# Editing a minibinder against a Pseudomonas HTH cro/C1-type protein

The surface this binder covers is a largely helical patch on an HTH cro/C1-type domain-containing protein from Pseudomonas. It is rich in leucine and valine, with some serines and basic residues among them. The 73-residue minibinder meets it mainly through helices 1 and 3. All structures and all verdicts on binding here come from computation, not from measurement.

Target sequence: MKKKSTSKKHRPFNALREARNKLGLSQLELAIEFDVARTTIITAEKTSPRPWMTIACLGLGSLMFVDQGVKTLSGERFSSLRERLGLTPGSLGSKLGFAESTIMTWERTSPPAWAHPAMIGLTVLSLVG

Starting binder: SDDDDDDDDEDDGDEVRFIRRLQRLKRRFGRNPAAFRSFSPKNQRFFRKIIRMLYKFGVIDDAKFRTLMRQAA

Backbone model:
């Protein structure tokens, strides 16, 4: 008879869980930083993260490393950052996991709170491209 | 020159400043890694912190990390 072990609670690899653990944040704390429901984080860690989630974690970690906070972006500021990165609304949407029309709507109104760390994450990733 | 303007633009706000700073440092470093020695001490620490974050998140492997940190020494 095999001994019971904690391995029966072993979770499969999940990039969002790993990124969150590297940040030292609970699921609730990460949800607060991104301004999403905690269940959004829980579900993504049980299934698979959307592209923006892991990118935004890298951005959040980078901001924390340099002692800078997250800022709310206006639609105009969000559009300006996209242009500075050399991205069209379509290509930014592809990188974050959203339709072009969603990006354009955010630029006319306001993006989600996690957009700032996501744009930082894209900038940090470009260092190696 | 554009390298003399580290804190010149209050209208950009903090949300733009990180991106502008990293893009400028990346451009100079990419052209010639020796340019790192001319970065201000604050910019040197910033750039090395970003390299460490890339490594921590698994974006770059050990060999790339060692190369970048040597170049940014």
């Amino acid at each position: 008879m095999k001994k019971k072990s904690t391995s029966k609670k072993h979770r499969p690899f999940n990039a969002l869980r790993e990124a969150r653990n590297k940040l030292g944040l609970s699921q609730l704390e990460l949800a607060i930083e991104f301004d999403v429901a905690r269940t959004t984080i829980i579900t993504a860690e049980k299934t698979s993260p959307r592209p923006w989630m892991t990118i935004a974690c890298l951005g959040l970690g980078s901001l924390m490393f340099v002692d800078q906070g997250v800022k709310t972006l206006s639609g105009e500021r969000f559009s300006s950052l996209r242009e500075r990165l050399g991205l069209t609304p379509g290509s930014l949407g592809s990188k974050l996991g959203f339709a072009e029309s969603t990006i354009m709507t955010w630029e006319r109104t306001s993006p989600p709170a996690w957009a700032h760390p996501a744009m930082i994450g894209l900038t940090v990733l470009s260092l190696v491209g | 020159s554009d390298d003399d303007d580290d804190d010149d633009d209050e209208d950009d706000g903090d949300e733009v400043r990180f991106i502008r700073r990293l893009q400028r440092l990346k451009r100079r470093f990419g052209r010639n890694p020796a340019a790192f020695r001319s970065f201000s001490p604050k910019n040197q620490r910033f750039f090395r912190k970003i390299i460490r974050m890339l490594y921590k998140f698994g974006v770059i492997d050990d060999a790339k990390f060692r190369t970048l940190m040597r170049q940014a020494a």

Each candidate is made from, and compared with, the parent, which is the best design so far. Edits always refer to the binder.

## L54F + F57M

With L54F + F57M, the candidate is a poorer predicted binder. In the parent's helix 3, Leu54 rests on target Val124 and Leu127, while Phe57 nestles among target Ala19, Lys22, Leu23, Cys57 and Leu58. The candidate docks differently, placing Phe54 near target Ser62 and Val66, and Met57 near Leu81 and Thr123. Either edit could be responsible, and both are dropped.

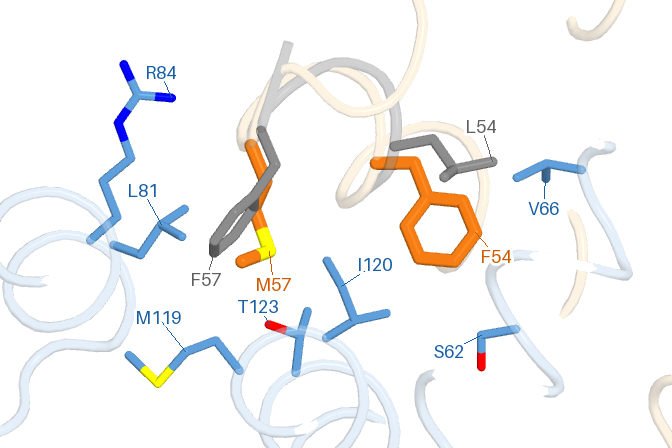
L54F + F57M near target Ser62, Val66 and Leu81, with the old binder laid onto the new pose (old side chains gray, new ones orange, target residues blue). Dashes in these pictures mark polar contacts in a single prediction; a bond that most other predictions lack is treated as absent in the text.

## F18L

The predicted effect of F18L is negative. Phe18, in helix 1, spans target Ser62, Val66, Ile120 and Val124. With leucine, the model finds no reliable placement for the binder, which suggests that a smaller hydrophobic group cannot replace the ring. Phe18 stays.

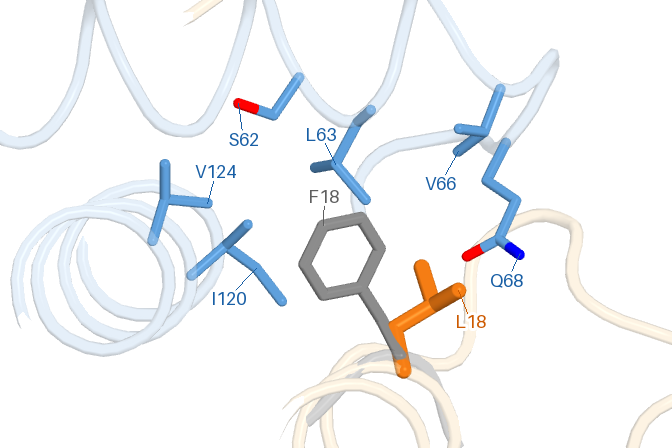
F18L laid onto the parent's pose, beside target Ser62, Val66, Ile120 and Val124.

## F18Y + Q23E + M53A

F18Y + Q23E + M53A gives a poorer predicted binder, and its docking is uncertain. Tyrosine brings a hydroxyl to Phe18's mostly nonpolar site. Glutamate lacks the amide with which Gln23 hydrogen-bonds to the target's Arg84 backbone. Alanine removes most of Met53, which lies across target Gly61, Ser62 and Phe65. Their effects cannot be separated, and none is kept.

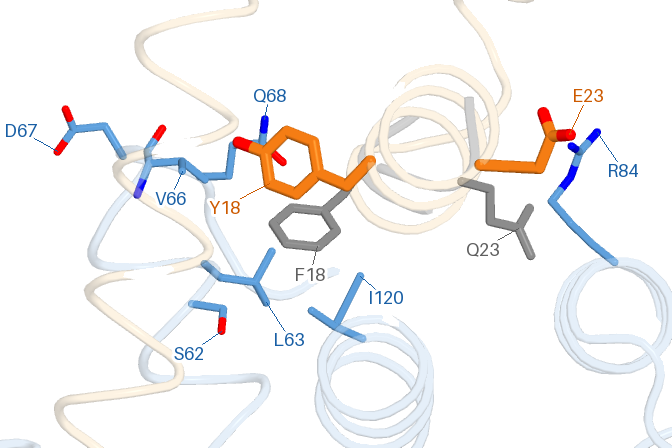
F18Y and Q23E laid onto the parent's pose, near target Ser62, Val66, Arg84 and Ile120.

## K26F

K26F makes a better predicted binder. Lys26, in helix 1, hydrogen-bonds to the backbone of target Ser126 and touches Leu127. Phe26 gives up the bond but still meets Leu127, probably a better partner for a ring than for a charged side chain. Elsewhere, binder Phe18 gains target Leu63 and loses Val124. This candidate becomes the parent.

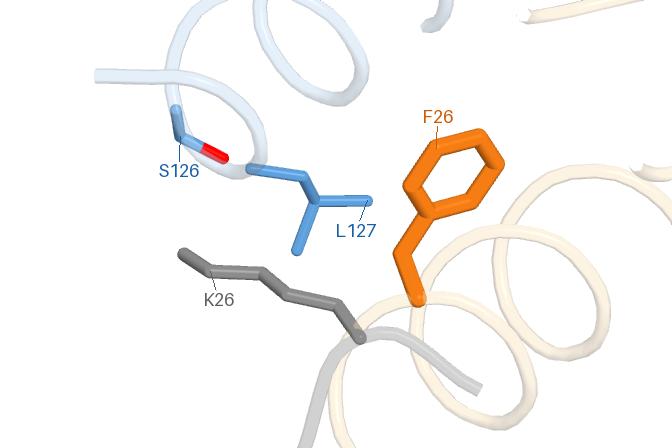
K26F beside target Ser126 and Leu127.

## F18V

For F18V, the predicted effect is strongly negative. The parent's Phe18 now reaches target Ser62, Leu63, Val66, Gln68 and Ile120, whereas valine leaves the binder without a dependable pose. As with leucine, the likely problem is too little side chain to fill the site. The edit is discarded.

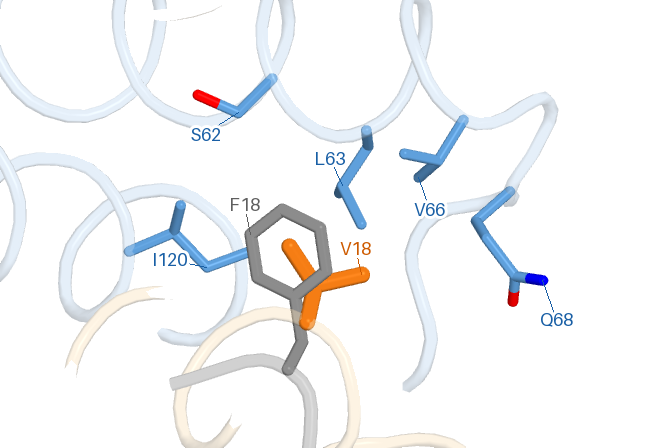
F18V with target Ser62, Leu63, Val66, Gln68 and Ile120.

## R27Y + F57Y

The R27Y + F57Y candidate is a much poorer predicted binder, with no settled docking. Arg27 has no lasting target contact, while Phe57 sits among target Ala19, Leu23 and Leu58. Burying a hydroxyl there could be costly, though Tyr27 may also contribute. The parent is unchanged.

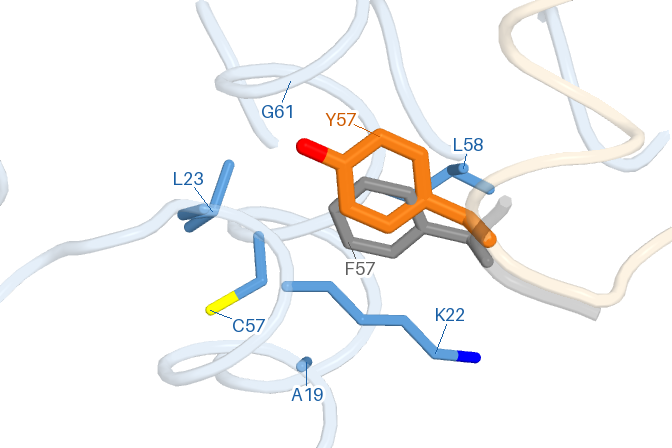
F57Y among target Ala19, Lys22, Leu23 and Leu58.

## V16E + F46I

The predicted effect of V16E + F46I is positive. In helix 1, Glu16 keeps valine's contact with target Leu81 and adds a hydrogen bond to Ser80, in a basic neighborhood that should suit an acid. In helix 3, Ile46 touches target Val66 as Phe46 does. The new bond is a plausible cause, but neither edit is tested alone. Both carry forward.

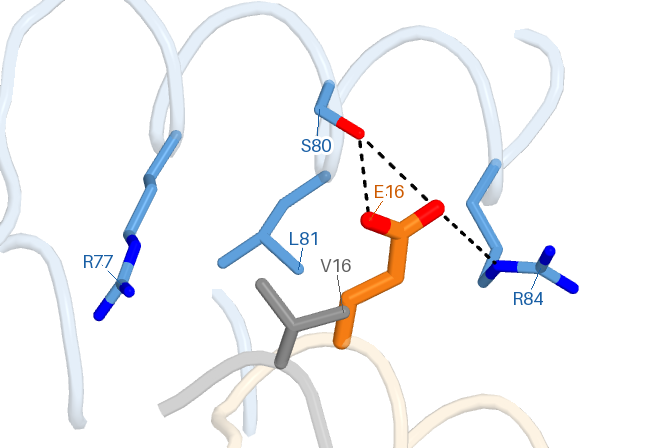
V16E near target Arg77, Ser80, Leu81 and Arg84.

## M53Q

M53Q yields a far poorer predicted binder. Met53 covers target Gly61, Ser62 and Phe65, and with glutamine the model cannot place the binder with confidence. The side chains are similar in length, so the polar amide probably suits this shallow surface badly. Met53 remains.

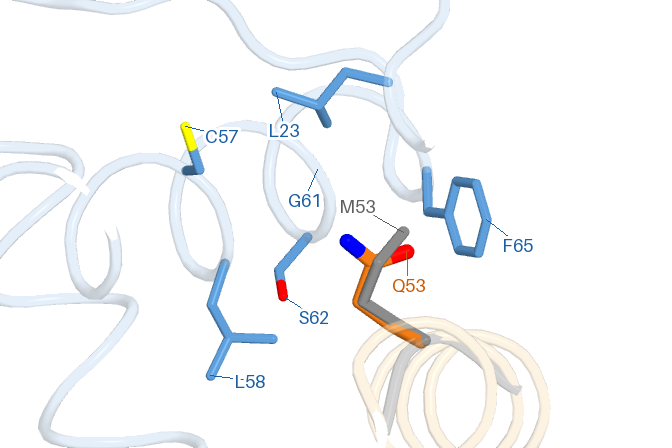
M53Q near target Leu58, Gly61, Ser62 and Phe65.

## K49H

K49H has a negative predicted effect. Lys49, in helix 3, lies along target Phe65 and Val66 and hydrogen-bonds to the Phe65 backbone. His49 bonds to the Gly61 backbone instead and leaves Val66. Binder Met53 also loses target Ser62 and Phe65, which may add to the cost. The parent keeps lysine.

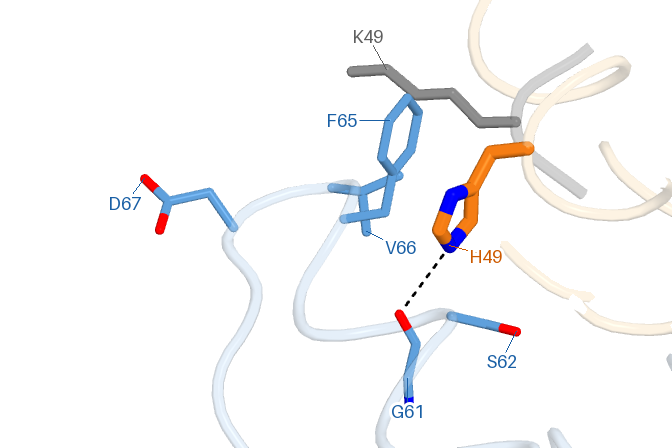
K49H beside target Gly61, Phe65 and Val66.

## D14P

D14P produces a much poorer predicted binder. Asp14, at the start of helix 1, holds no persistent target contact in this parent. Pro14 only grazes target Lys71, and binder Glu15 gains Leu81. These contacts do not explain the drop, and the edit is set aside.

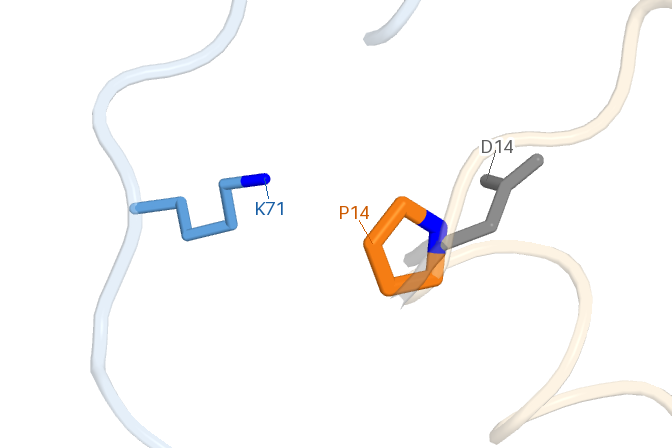
D14P near target Lys71.

## G13R + I19Y + I50V

For G13R + I19Y + I50V, the predicted effect is sharply negative. Loop position 13 stays clear of the target. Ile19 fits among target Leu81, Arg84, Ile120 and Thr123, but Tyr19 keeps only Ile120 and hydrogen-bonds to Ser62 as the pose shifts. Val50 loses isoleucine's contact with target Ser62 and merely brushes Phe65 and Leu127. Tyrosine's bulk may drive the shift, but it is not isolated. All three are dropped.

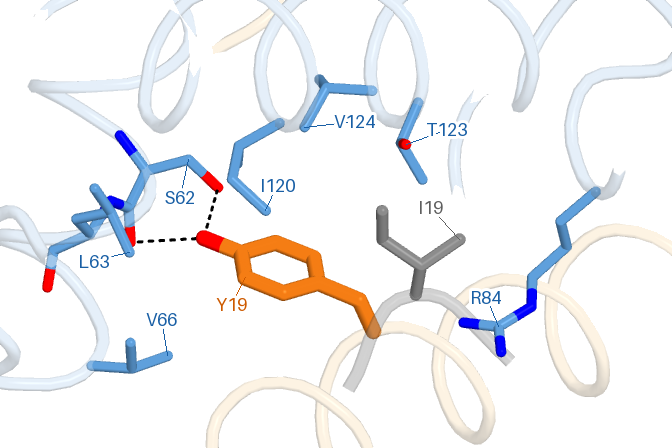
I19Y with target Ser62, Arg84, Ile120 and Thr123.

## G13P + I19V + K49H

G13P + I19V + K49H results in a better predicted binder. Pro13 makes no stable contact here, though it may stiffen the loop before helix 1. Val19 retains target Leu81, Arg84 and Thr123 but releases Ile120, and binder Leu22 regains Thr123. His49 again bonds to the target's Gly61 backbone. Since K49H alone is unfavorable, the gain likely comes from the other edits or the combination. All three enter the parent.

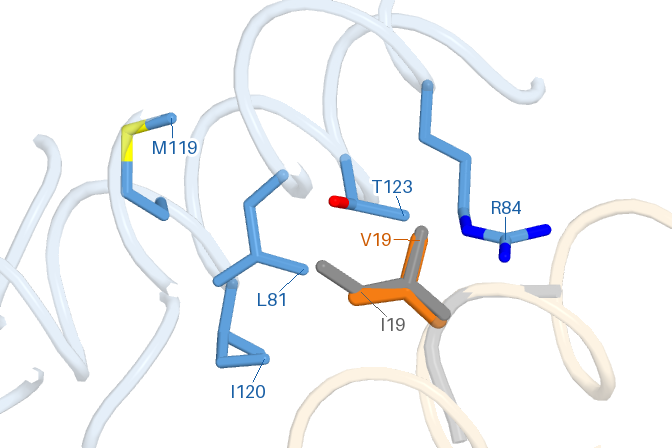
I19V among target Leu81, Arg84, Ile120 and Thr123.

## H49A + M53Q + K56R

Together, H49A + M53Q + K56R make a far poorer predicted binder. Ala49 still touches target Phe65 but loses the bond to Gly61. Gln53 keeps target Gly61 and loses Leu58, while Arg56 stays against target Lys22. M53Q is the leading suspect, given its earlier solo result. None is retained.

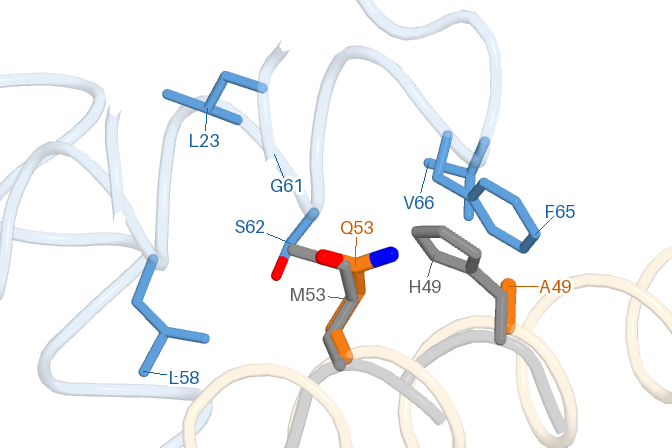
M53Q and H49A near target Leu58, Gly61 and Phe65.

## I50A

I50A leaves predicted binding about the same. Ile50, in helix 3, rests against target Val124, which alanine hardly reaches. Neighbors may compensate, as binder Phe26, Phe47 and Leu54 pick up target Val124, Leu127 and Leu125, respectively. The parent keeps Ile50.

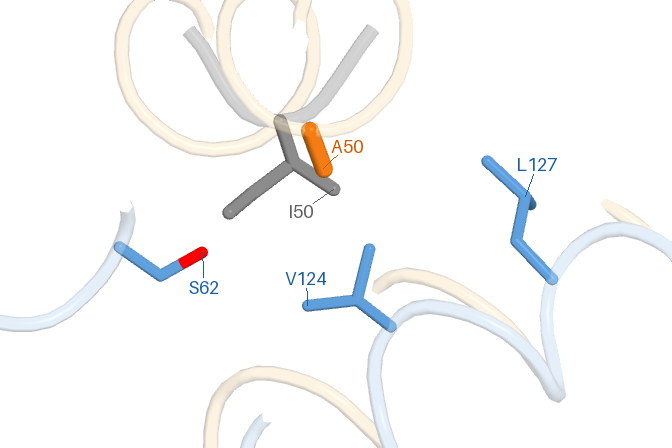
I50A near target Ser62, Val124 and Leu127.

## D14P

On the current parent, the predicted effect of D14P is positive. Asp14 has no regular target partner, and Pro14 only skims target Gln68 and Arg77. Binder Glu15 gains target Leu81, as in the earlier attempt, but now Glu16 also hydrogen-bonds to the Leu81 backbone. The parent has since acquired Pro13, Val19 and His49, so perhaps the adjacent prolines position the start of helix 1 together. Pro14 is kept.

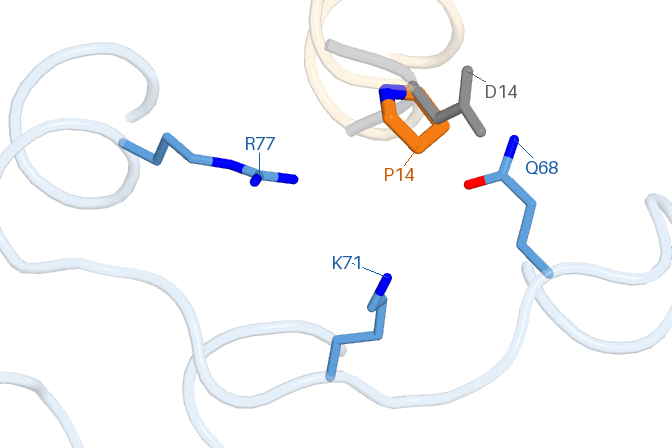
D14P near target Gln68, Lys71 and Arg77.

## E16T + F26K + H49S

E16T + F26K + H49S is a poorer predicted binder than its parent. Thr16 still hydrogen-bonds to target Ser80, but lacks Glu16's contacts with Leu81 and its salt bridge to Arg84. Lys26 stays on target Leu127 but reverses an earlier favorable edit. Ser49 touches target Phe65 without bonding to Gly61. Any of these could contribute, and the parent stands.

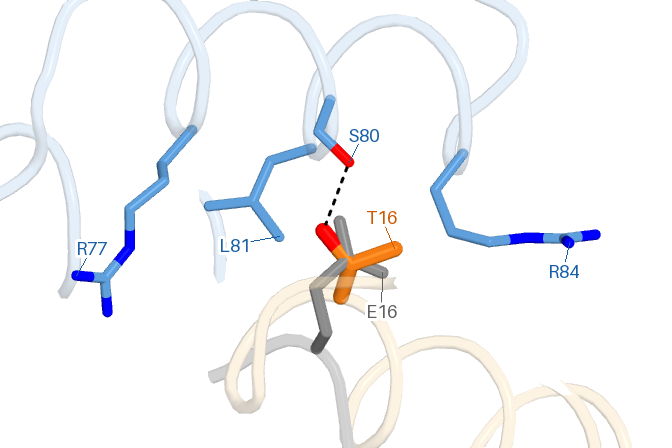
E16T near target Ser80, Leu81 and Arg84.

## What this target wants from a binder

The best design carries G13P + D14P + V16E + I19V + K26F + F46I + K49H. It is a far better predicted binder than the start, and its interface is modelled with confidence.

Final binder: SDDDDDDDDEDDPPEERFVRRLQRLFRRFGRNPAAFRSFSPKNQRIFRHIIRMLYKFGVIDDAKFRTLMRQAA

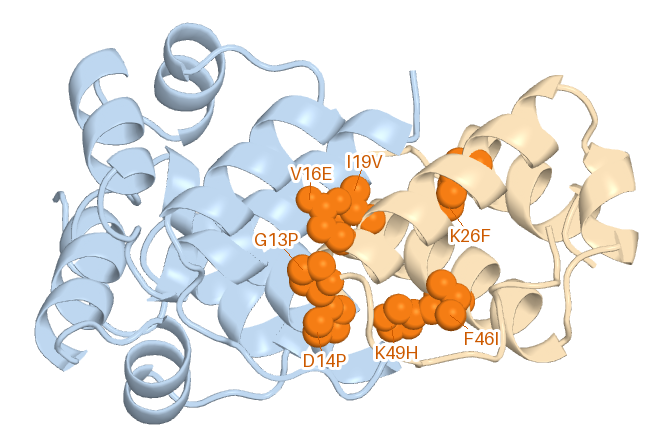
The whole final complex, with the target pale blue, the binder pale orange and the side chains that differ from the start as orange spheres.

On helix 1, the predictions favor Phe18 against target Ser62, Leu63, Val66 and Ile120, and Phe26 against Leu127. The best design also sets a compact Val19 by target Leu81 and Thr123, while its acidic Glu15 and Glu16 pair with target Arg77 and Arg84.

On helix 3, they favor hydrophobic side chains: Met53 over target Leu58 and Gly61, Leu54 on Val124, and Phe57 among Ala19, Leu23 and Leu58. Position 50 tolerates alanine, while His49 and Pro14 appear only in improved designs that also contain Pro13 and Val19.

The predictions argue against smaller aliphatic residues at binder position 18 and glutamine at 53. Tyrosine at 18, 19 or 57 also looks unpromising, although each is tested only alongside other edits.